# Fitting a nanobody to a DUF6455 domain-containing protein

The surface this nanobody covers on its target, a DUF6455 domain-containing protein, is built from helices and adjoining loops. Leucine, valine and methionine side chains lie there among small residues and polar or charged ones. Every structure and binding effect described here comes from computation, not measurement.

Target sequence: MGIVERVGMRLERQSHLMSVMMERLGVDQERAGQEQLGLGLARAVRSCMFCHHSAECEEWLSAHGERQPEAGPEFCGNRRFFGAHS

Starting nanobody: QVQLQESGGGLVQPGGSLRLSCAASGFNFSDYFLYWVRQAPEKGLEWVSTILLRYDMIYYKDSVKGRFTVSRDNAKNTLYLQMNSLKPEDAAQYYCAREKEDDGGKIYRGQGTQVTVSS

This is the structural model for those sequences.
């Protein structure tokens, strides 16, 4: 498996994890998108694409199958952003 | 130099469709987050969509989901906004935008293209 394929698989994994996390935390995409006319959401996406906690994220999501836990995990770089727009 | 040029606006009846274009020059649009924003008369700018083409991630404002669709032509460095089932509240000057590379929250945008919805 080449570097391009490994990078592509990682980006797909990261985007899926972010989508599931936002859904699990009840993030309001409308509110999140309106922050700085979309710039806030773009920074959040960027953070997830380069996140070093993907395995922890997957474990956390598996353990929290119900929608809207009180808060996201402490390791998540977007915890405050997601919380502010839940 | 970074430039964005919007086109494709016009006058349509409620329920009609328009396709907006955003031609980018001075940068590879696939390397940046792109945005559609709009401004109605005497109102502030309103977020419509955030697009990261490299990751195929597109987010829409709730009121346009299912009616608006972003697409692209990589060879032409052009982003499209297909607007269906247009409503009077969609009437606005539409801009595509790219974030400037700083923390100031500033954007590059074009002159915009006018969308008018009236019976």
């Amino acid at each position: 498996m080449g570097i391009v394929e490994r990078v592509g698989m990682r980006l797909e994994r990261q985007s899926h994890l972010m989508s599931v996390m936002m859904e699990r935390l009840g993030v309001d995409q409308e509110r999140a998108g309106q922050e700085q006319l979309g710039l806030g959401l773009a920074r959040a996406v960027r953070s997830c694409m380069f996140c070093h906690h993907s395995a922890e994220c997957e474990e956390w999501l598996s353990a929290h199958g119900e929608r809207q836990p009180e808060a996201g995990p402490e390791f998540c770089g977007n915890r405050r952003f997601f919380g502010a727009h839940s | 130099q970074v430039q964005l040029q919007e086109s494709g606006g016009g006058l349509v009846q409620p329920g009609g469709s328009l396709r907006l274009s955003c031609a980018a020059s001075g940068f590879n649009f696939s390397d940046y987050f792109l945005y559609w924003v709009r401004q109605a008369p005497e109102k502030g700018l309103e977020w419509v969509s955030t697009i990261l083409l490299r990751y195929d991630m597109i987010y829409y404002k709730d009121s346009v989901k299912g009616r608006f669709t972003v697409s692209r032509d990589n060879a032409k460095n052009t982003l499209y906004l297909q607007m269906n089932s247009l409503k009077p509240e969609d009437a606005a000057q539409y801009y595509c935008a790219r974030e400037k590379e700083d923390d100031g929250g500033k954007i590059y945008r074009g002159q915009g293209t006018q969308v008018t919805v009236s019976s």

Residues are numbered sequentially along each chain, not by an antibody scheme. All swaps are in the nanobody, whose binding loops are CDR1, CDR2 and CDR3. Each mutant is compared with the parent, meaning the best design so far. The first parent is the starting nanobody, which cannot be placed reliably on the target.

1. What does swapping Asp102 to Glu in CDR3 do? It is predicted to be harmless, with no gain either. The side chain grows by one carbon and keeps its negative charge. Neither version settles into a dependable position on the target, so there are no contacts to compare, and the parent stays.

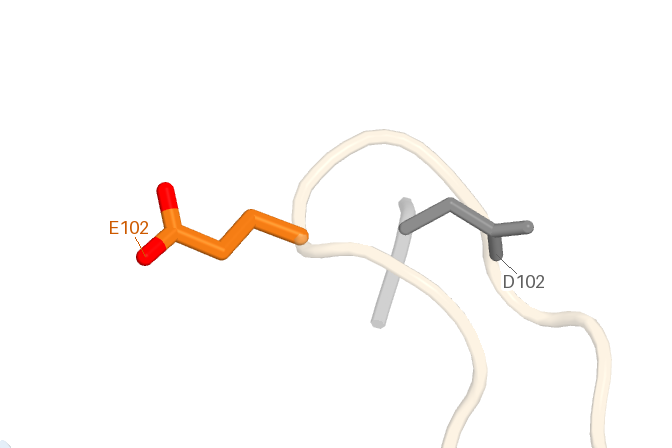
Asp102 to Glu, with the old side chain gray and the new one orange; target residues, blue in close-ups, are too distant to appear here. Throughout, dashed lines are the polar contacts of just the one model drawn; some don't hold up in repeat predictions, and the text doesn't count them.

2. What happens when Tyr55 to Phe in CDR2 is paired with Ile107 to Leu in CDR3? The pair is predicted to be helpful, and this mutant becomes the parent. A defined complex now emerges, with Phe55 against target Leu11 and Met49, and Leu107 against target Leu39. Both match nonpolar side chains with nonpolar surface, but this mutant alone cannot show which swap matters.

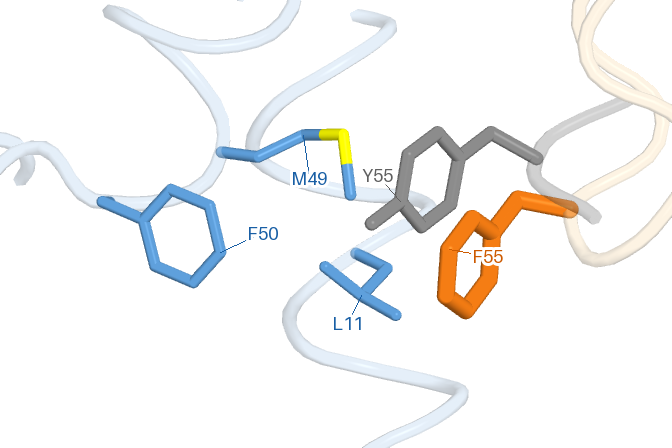
Tyr55 to Phe, beside target Leu11, Met49 and Phe50.

3. How does Asp102 to Glu fare in this parent? The prediction is again that it is harmless. Neither acid keeps a lasting contact with the target, which probably explains why the extra length makes no difference. Asp102 remains.

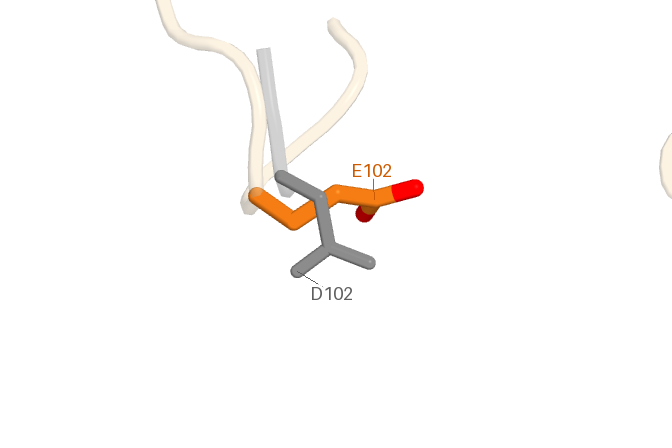
Asp102 to Glu, with the old binder overlaid on the new pose and no target residue near enough to draw.

4. What comes of Asn28 to Asp in CDR1 together with Glu101 to Asp in CDR3? These swaps are predicted to be neutral overall and are not kept. Neither position engages the target steadily, before or after. Elsewhere, the nanobody's framework residue Trp47 loses touch with target Leu41, at no evident net cost.

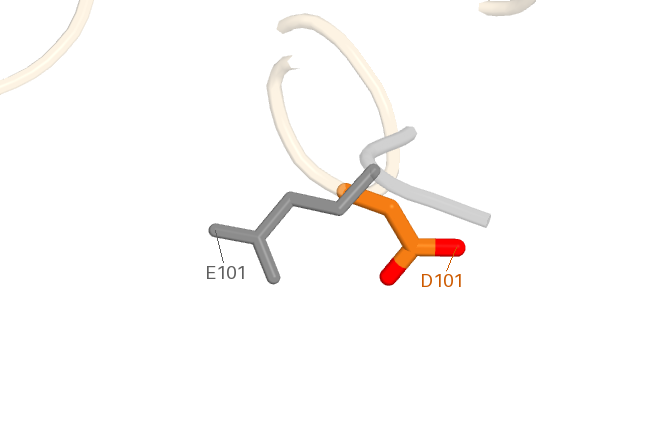
Glu101 to Asp, with no target residue within drawing range.

5. Does changing Phe55 back to Tyr matter? The reversal is predicted to be harmless. The ring still rests on target Leu11 and Met49 and also reaches Val4, so the site appears to accept either aromatic residue. This mutant differs from the start only by Ile107 to Leu, which points to that swap as the source of the earlier gain. Leucine branches farther from the backbone than isoleucine and may fit target Leu39 better. The parent keeps Phe55.

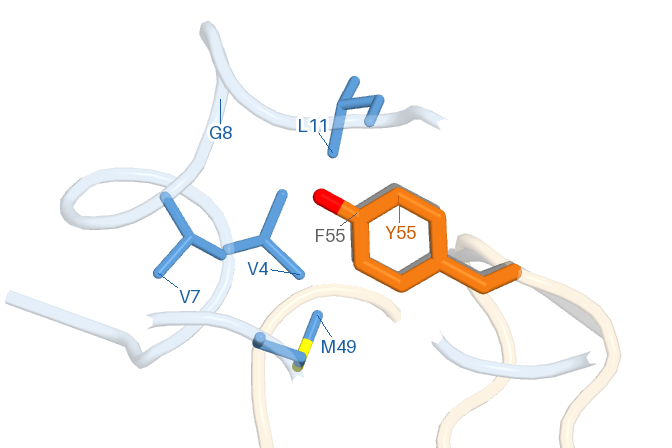
Phe55 to Tyr near target Val4, Leu11 and Met49, with the old binder overlaid on the new pose.

6. What is the effect of Thr50 to His in CDR2? It is predicted to be very harmful and is dropped. Threonine only grazes target Gly38, Leu41 and Ala42, yet with histidine the nanobody has no reliable placement. Glycine and alanine let a partner come close to a helix, so there may be too little room for a rigid, polar ring.

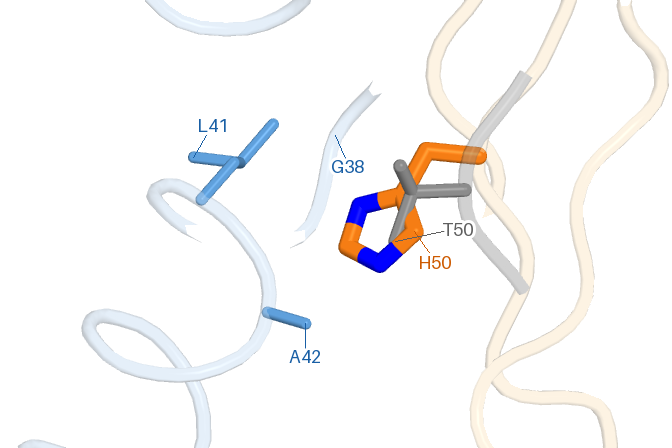
Thr50 to His, with target Gly38, Leu41 and Ala42.

7. How about Tyr35 to Asp in CDR1? This swap is predicted to be strongly harmful, so Tyr35 stays. The tyrosine lies across target Gly38, Leu39 and Ala42, whereas the aspartate mutant yields no trustworthy complex. A likely reason is that a short, charged side chain cannot cover this nonpolar patch and is costly to shield from water.

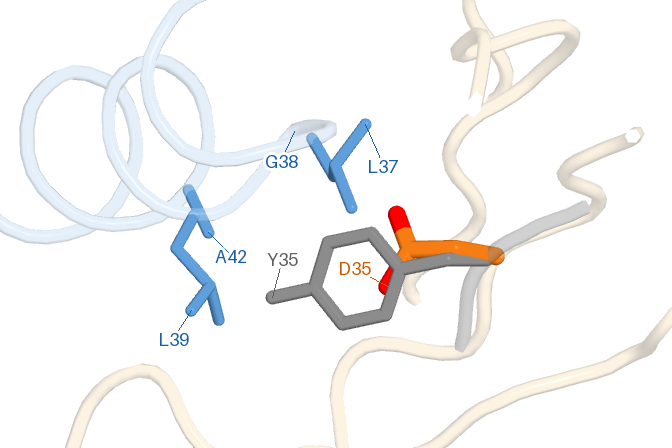
Tyr35 to Asp, overlaid on the parent's pose beside target Leu37, Gly38, Leu39 and Ala42.

8. What follows from Tyr59 to Met in CDR2? Methionine is predicted to be harmless here, but is not adopted. It keeps the tyrosine's contact with target Leu41 and gives up the one with Val45, while the nanobody's Leu107 picks up target Leu37. In this parent, a flexible nonpolar chain seems able to stand in for the ring.

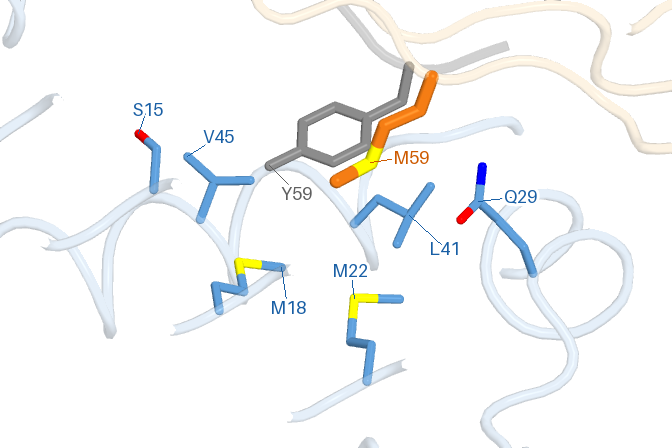
Tyr59 to Met, among target residues including Met18, Gln29, Leu41 and Val45.

9. What does Thr50 to Ile change? Its predicted effect is neutral, and the parent keeps threonine. Isoleucine sits more fully against target Gly38 and Leu41, and contacts shift around it. The nanobody's Trp47 leaves those same residues and hydrogen-bonds to the backbone of target Glu30. Target Val45 exchanges the nanobody's Phe33 for Leu52, and the nanobody's Phe55 reaches target Phe50. Gains and losses may cancel. Since some added bulk is tolerated, histidine's trouble more likely lies in its shape or polarity.

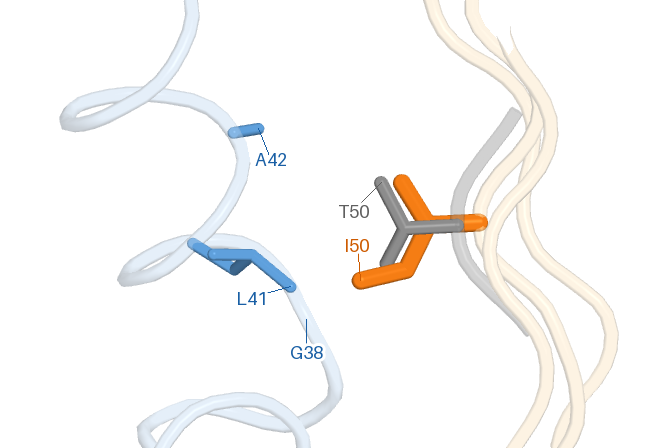
Thr50 to Ile, facing target Gly38, Leu41 and Ala42.

10. How does a mutant with Phe33 to Leu in CDR1 and Leu107 to Ile in CDR3 compare? The combination is predicted to be severely harmful and is discarded. In the parent, Phe33 spans target Ala42, Val45 and Arg46, and Leu107 meets target Leu39. The mutant has no dependable position at all. Undoing the useful leucine at 107 could be enough to explain this, so the cost of losing the ring at 33 remains unknown.

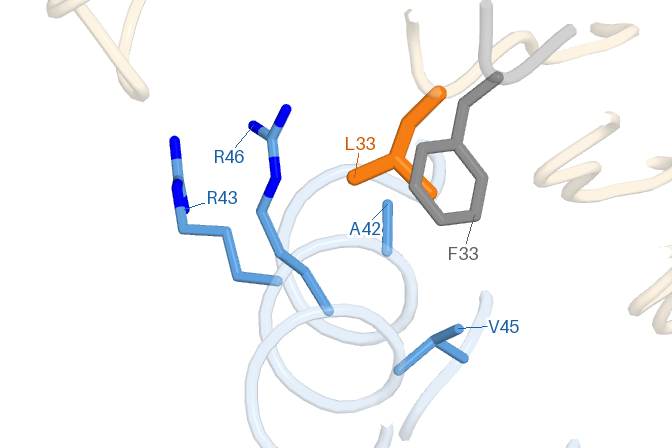
Phe33 to Leu, next to target Ala42, Arg43, Val45 and Arg46.

11. Where does Met57 to Val in CDR2 lead? It is predicted to be helpful and is carried into a new parent. Methionine merely brushes target Ser15, Val45 and Met49, while valine settles against Val45, which the nanobody's Tyr59 now releases. A short, branched side chain has less freedom to lose on binding, and that may suit this nonpolar spot.

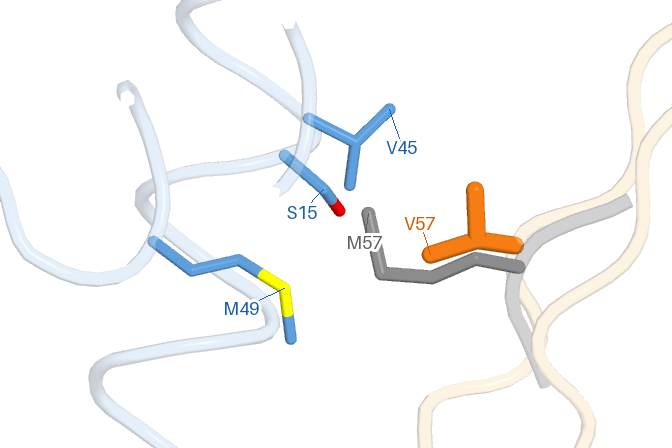
Met57 to Val, with target Ser15, Val45 and Met49.

12. What if Tyr35 to Trp in CDR1 comes with Tyr59 to Leu in CDR2? Together they are predicted to be highly harmful, and both tyrosines stay. In this parent, Tyr35 covers target Gly38, Leu39 and Ala42, while Tyr59 touches target Gln29 and Leu41 and hydrogen-bonds to Ser19. The mutant cannot be positioned with confidence. Tryptophan may be too large for its site, and leucine's side chain cannot form the hydrogen bond, but the two effects cannot be separated.

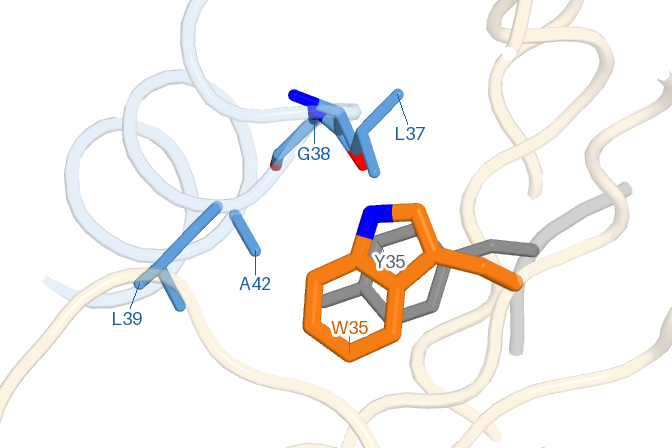
Tyr35 to Trp, beside target Leu37, Gly38, Leu39 and Ala42.

13. How does Leu52 to Tyr in CDR2 turn out? The swap is predicted to be very helpful, and the mutant takes over as parent. Both side chains lean on target Met49, so the local contact does not explain so large a gain. The new contacts arise elsewhere in the loop: Thr50 meets target Leu41, and Phe55 adds a contact with target Glu12 and a hydrogen bond from its own backbone to target His16. The larger ring may seat CDR2 better as a whole.

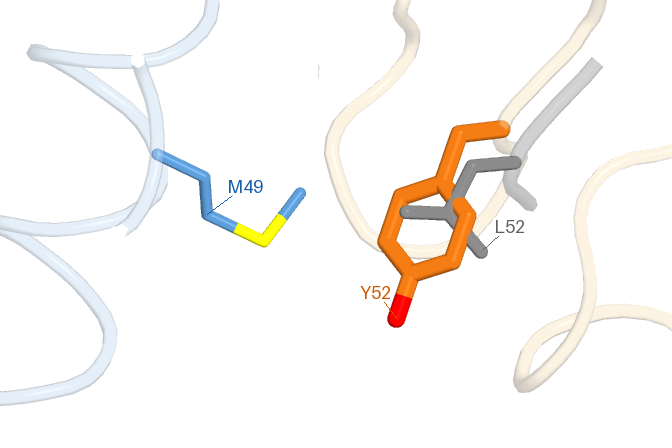
Leu52 to Tyr, alongside target Met49.

14. What results from Asp56 to Gly in CDR2? Glycine is predicted to be very harmful and is not kept. Aspartate only skims target His16, and glycine holds no lasting contact. The wider loop changes more: Thr50 loses its hydrogen bond to the backbone of target Gly38 and its contact with Leu41, and Phe55 loses its backbone bond to target His16. A new bond from the nanobody's Tyr59 to target Ser19 does not compensate. Glycine's flexibility may loosen a loop shape that aspartate supports.

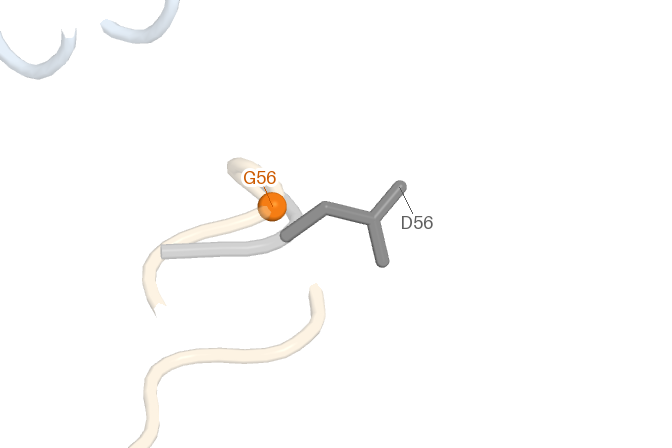
Asp56 to Gly, with no target residue close enough to show.

15. Does Tyr59 to Phe make a difference? It is predicted to be strongly harmful, so the parent stands. Tyrosine nestles against target Met18, Ser19, Gln29 and Leu41 and hydrogen-bonds to the Ser19 backbone. Phenylalanine, lacking the hydroxyl, meets only target Leu41 and Val45, and the backbone bond from the nanobody's Phe55 to target His16 also disappears. The hydroxyl probably anchors the present arrangement. Methionine was tolerated in an earlier parent, where Tyr59 had no such bond to lose.

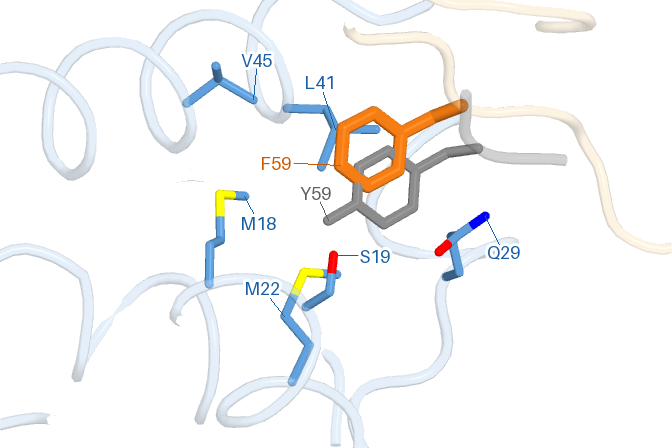
Tyr59 to Phe, among target Met18, Ser19, Met22, Gln29, Leu41 and Val45.

16. What does Glu99 to Ala in CDR3 do? It is predicted to be harmless, though it brings no gain and is not adopted. Glutamate lies against target Leu39 and forms a salt bridge with Arg46, while alanine keeps just a faint touch on Leu39. The bridge may add little because its attraction is offset by the cost of drawing both charges out of water.

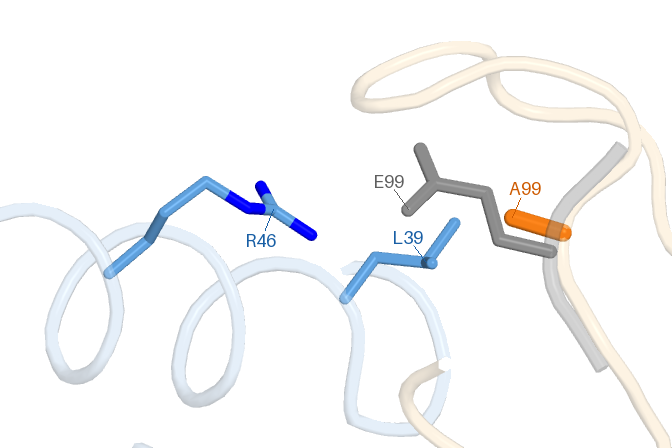
Glu99 to Ala, with target Leu39 and Arg46.

The best design overall is mutant 13, which carries Leu52 to Tyr, Tyr55 to Phe, Met57 to Val and Ile107 to Leu. It is predicted to be far better than the start, and its interface is modelled with confidence.

Final nanobody: QVQLQESGGGLVQPGGSLRLSCAASGFNFSDYFLYWVRQAPEKGLEWVSTIYLRFDVIYYKDSVKGRFTVSRDNAKNTLYLQMNSLKPEDAAQYYCAREKEDDGGKLYRGQGTQVTVSS

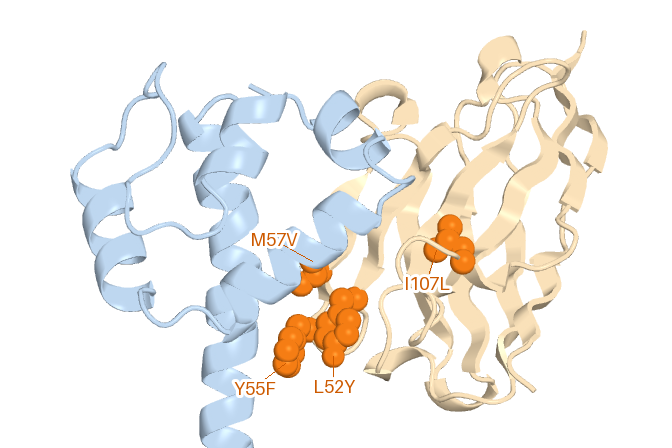
The whole final complex, with the target pale blue, the nanobody pale orange and the side chains that differ from the start as orange spheres.

The predictions favor a binder that covers the target's nonpolar stretch from Leu37 to Met49 with closely fitting side chains. On the nanobody, that means tyrosine at 35 over target Gly38, Leu39 and Ala42, and leucine in preference to isoleucine at 107. In CDR2 they favor tyrosine at 52, compact valine at 57 and, in the final arrangement, tyrosine at 59 with its hydroxyl toward target Ser19. In the parent where they were compared, Phe and Tyr serve equally at 55, as do Thr and Ile at 50.

The nanobody's Phe33 also lies in the interface, as do its framework residues Leu45 and Trp47, near target Gln34 and Leu37, and Lys61, which pairs with target Glu30. None of these was swapped alone, so their requirements remain open.

The predictions argue against histidine at nanobody position 50, aspartate at 35, glycine at 56 and phenylalanine at 59. They also disfavor Leu33 with Ile107, and Trp35 with Leu59. Changes to the acidic residues of CDR3 make little difference, so this target appears chiefly to reward nonpolar fit, a well-supported CDR2 and well-placed hydrogen bonds.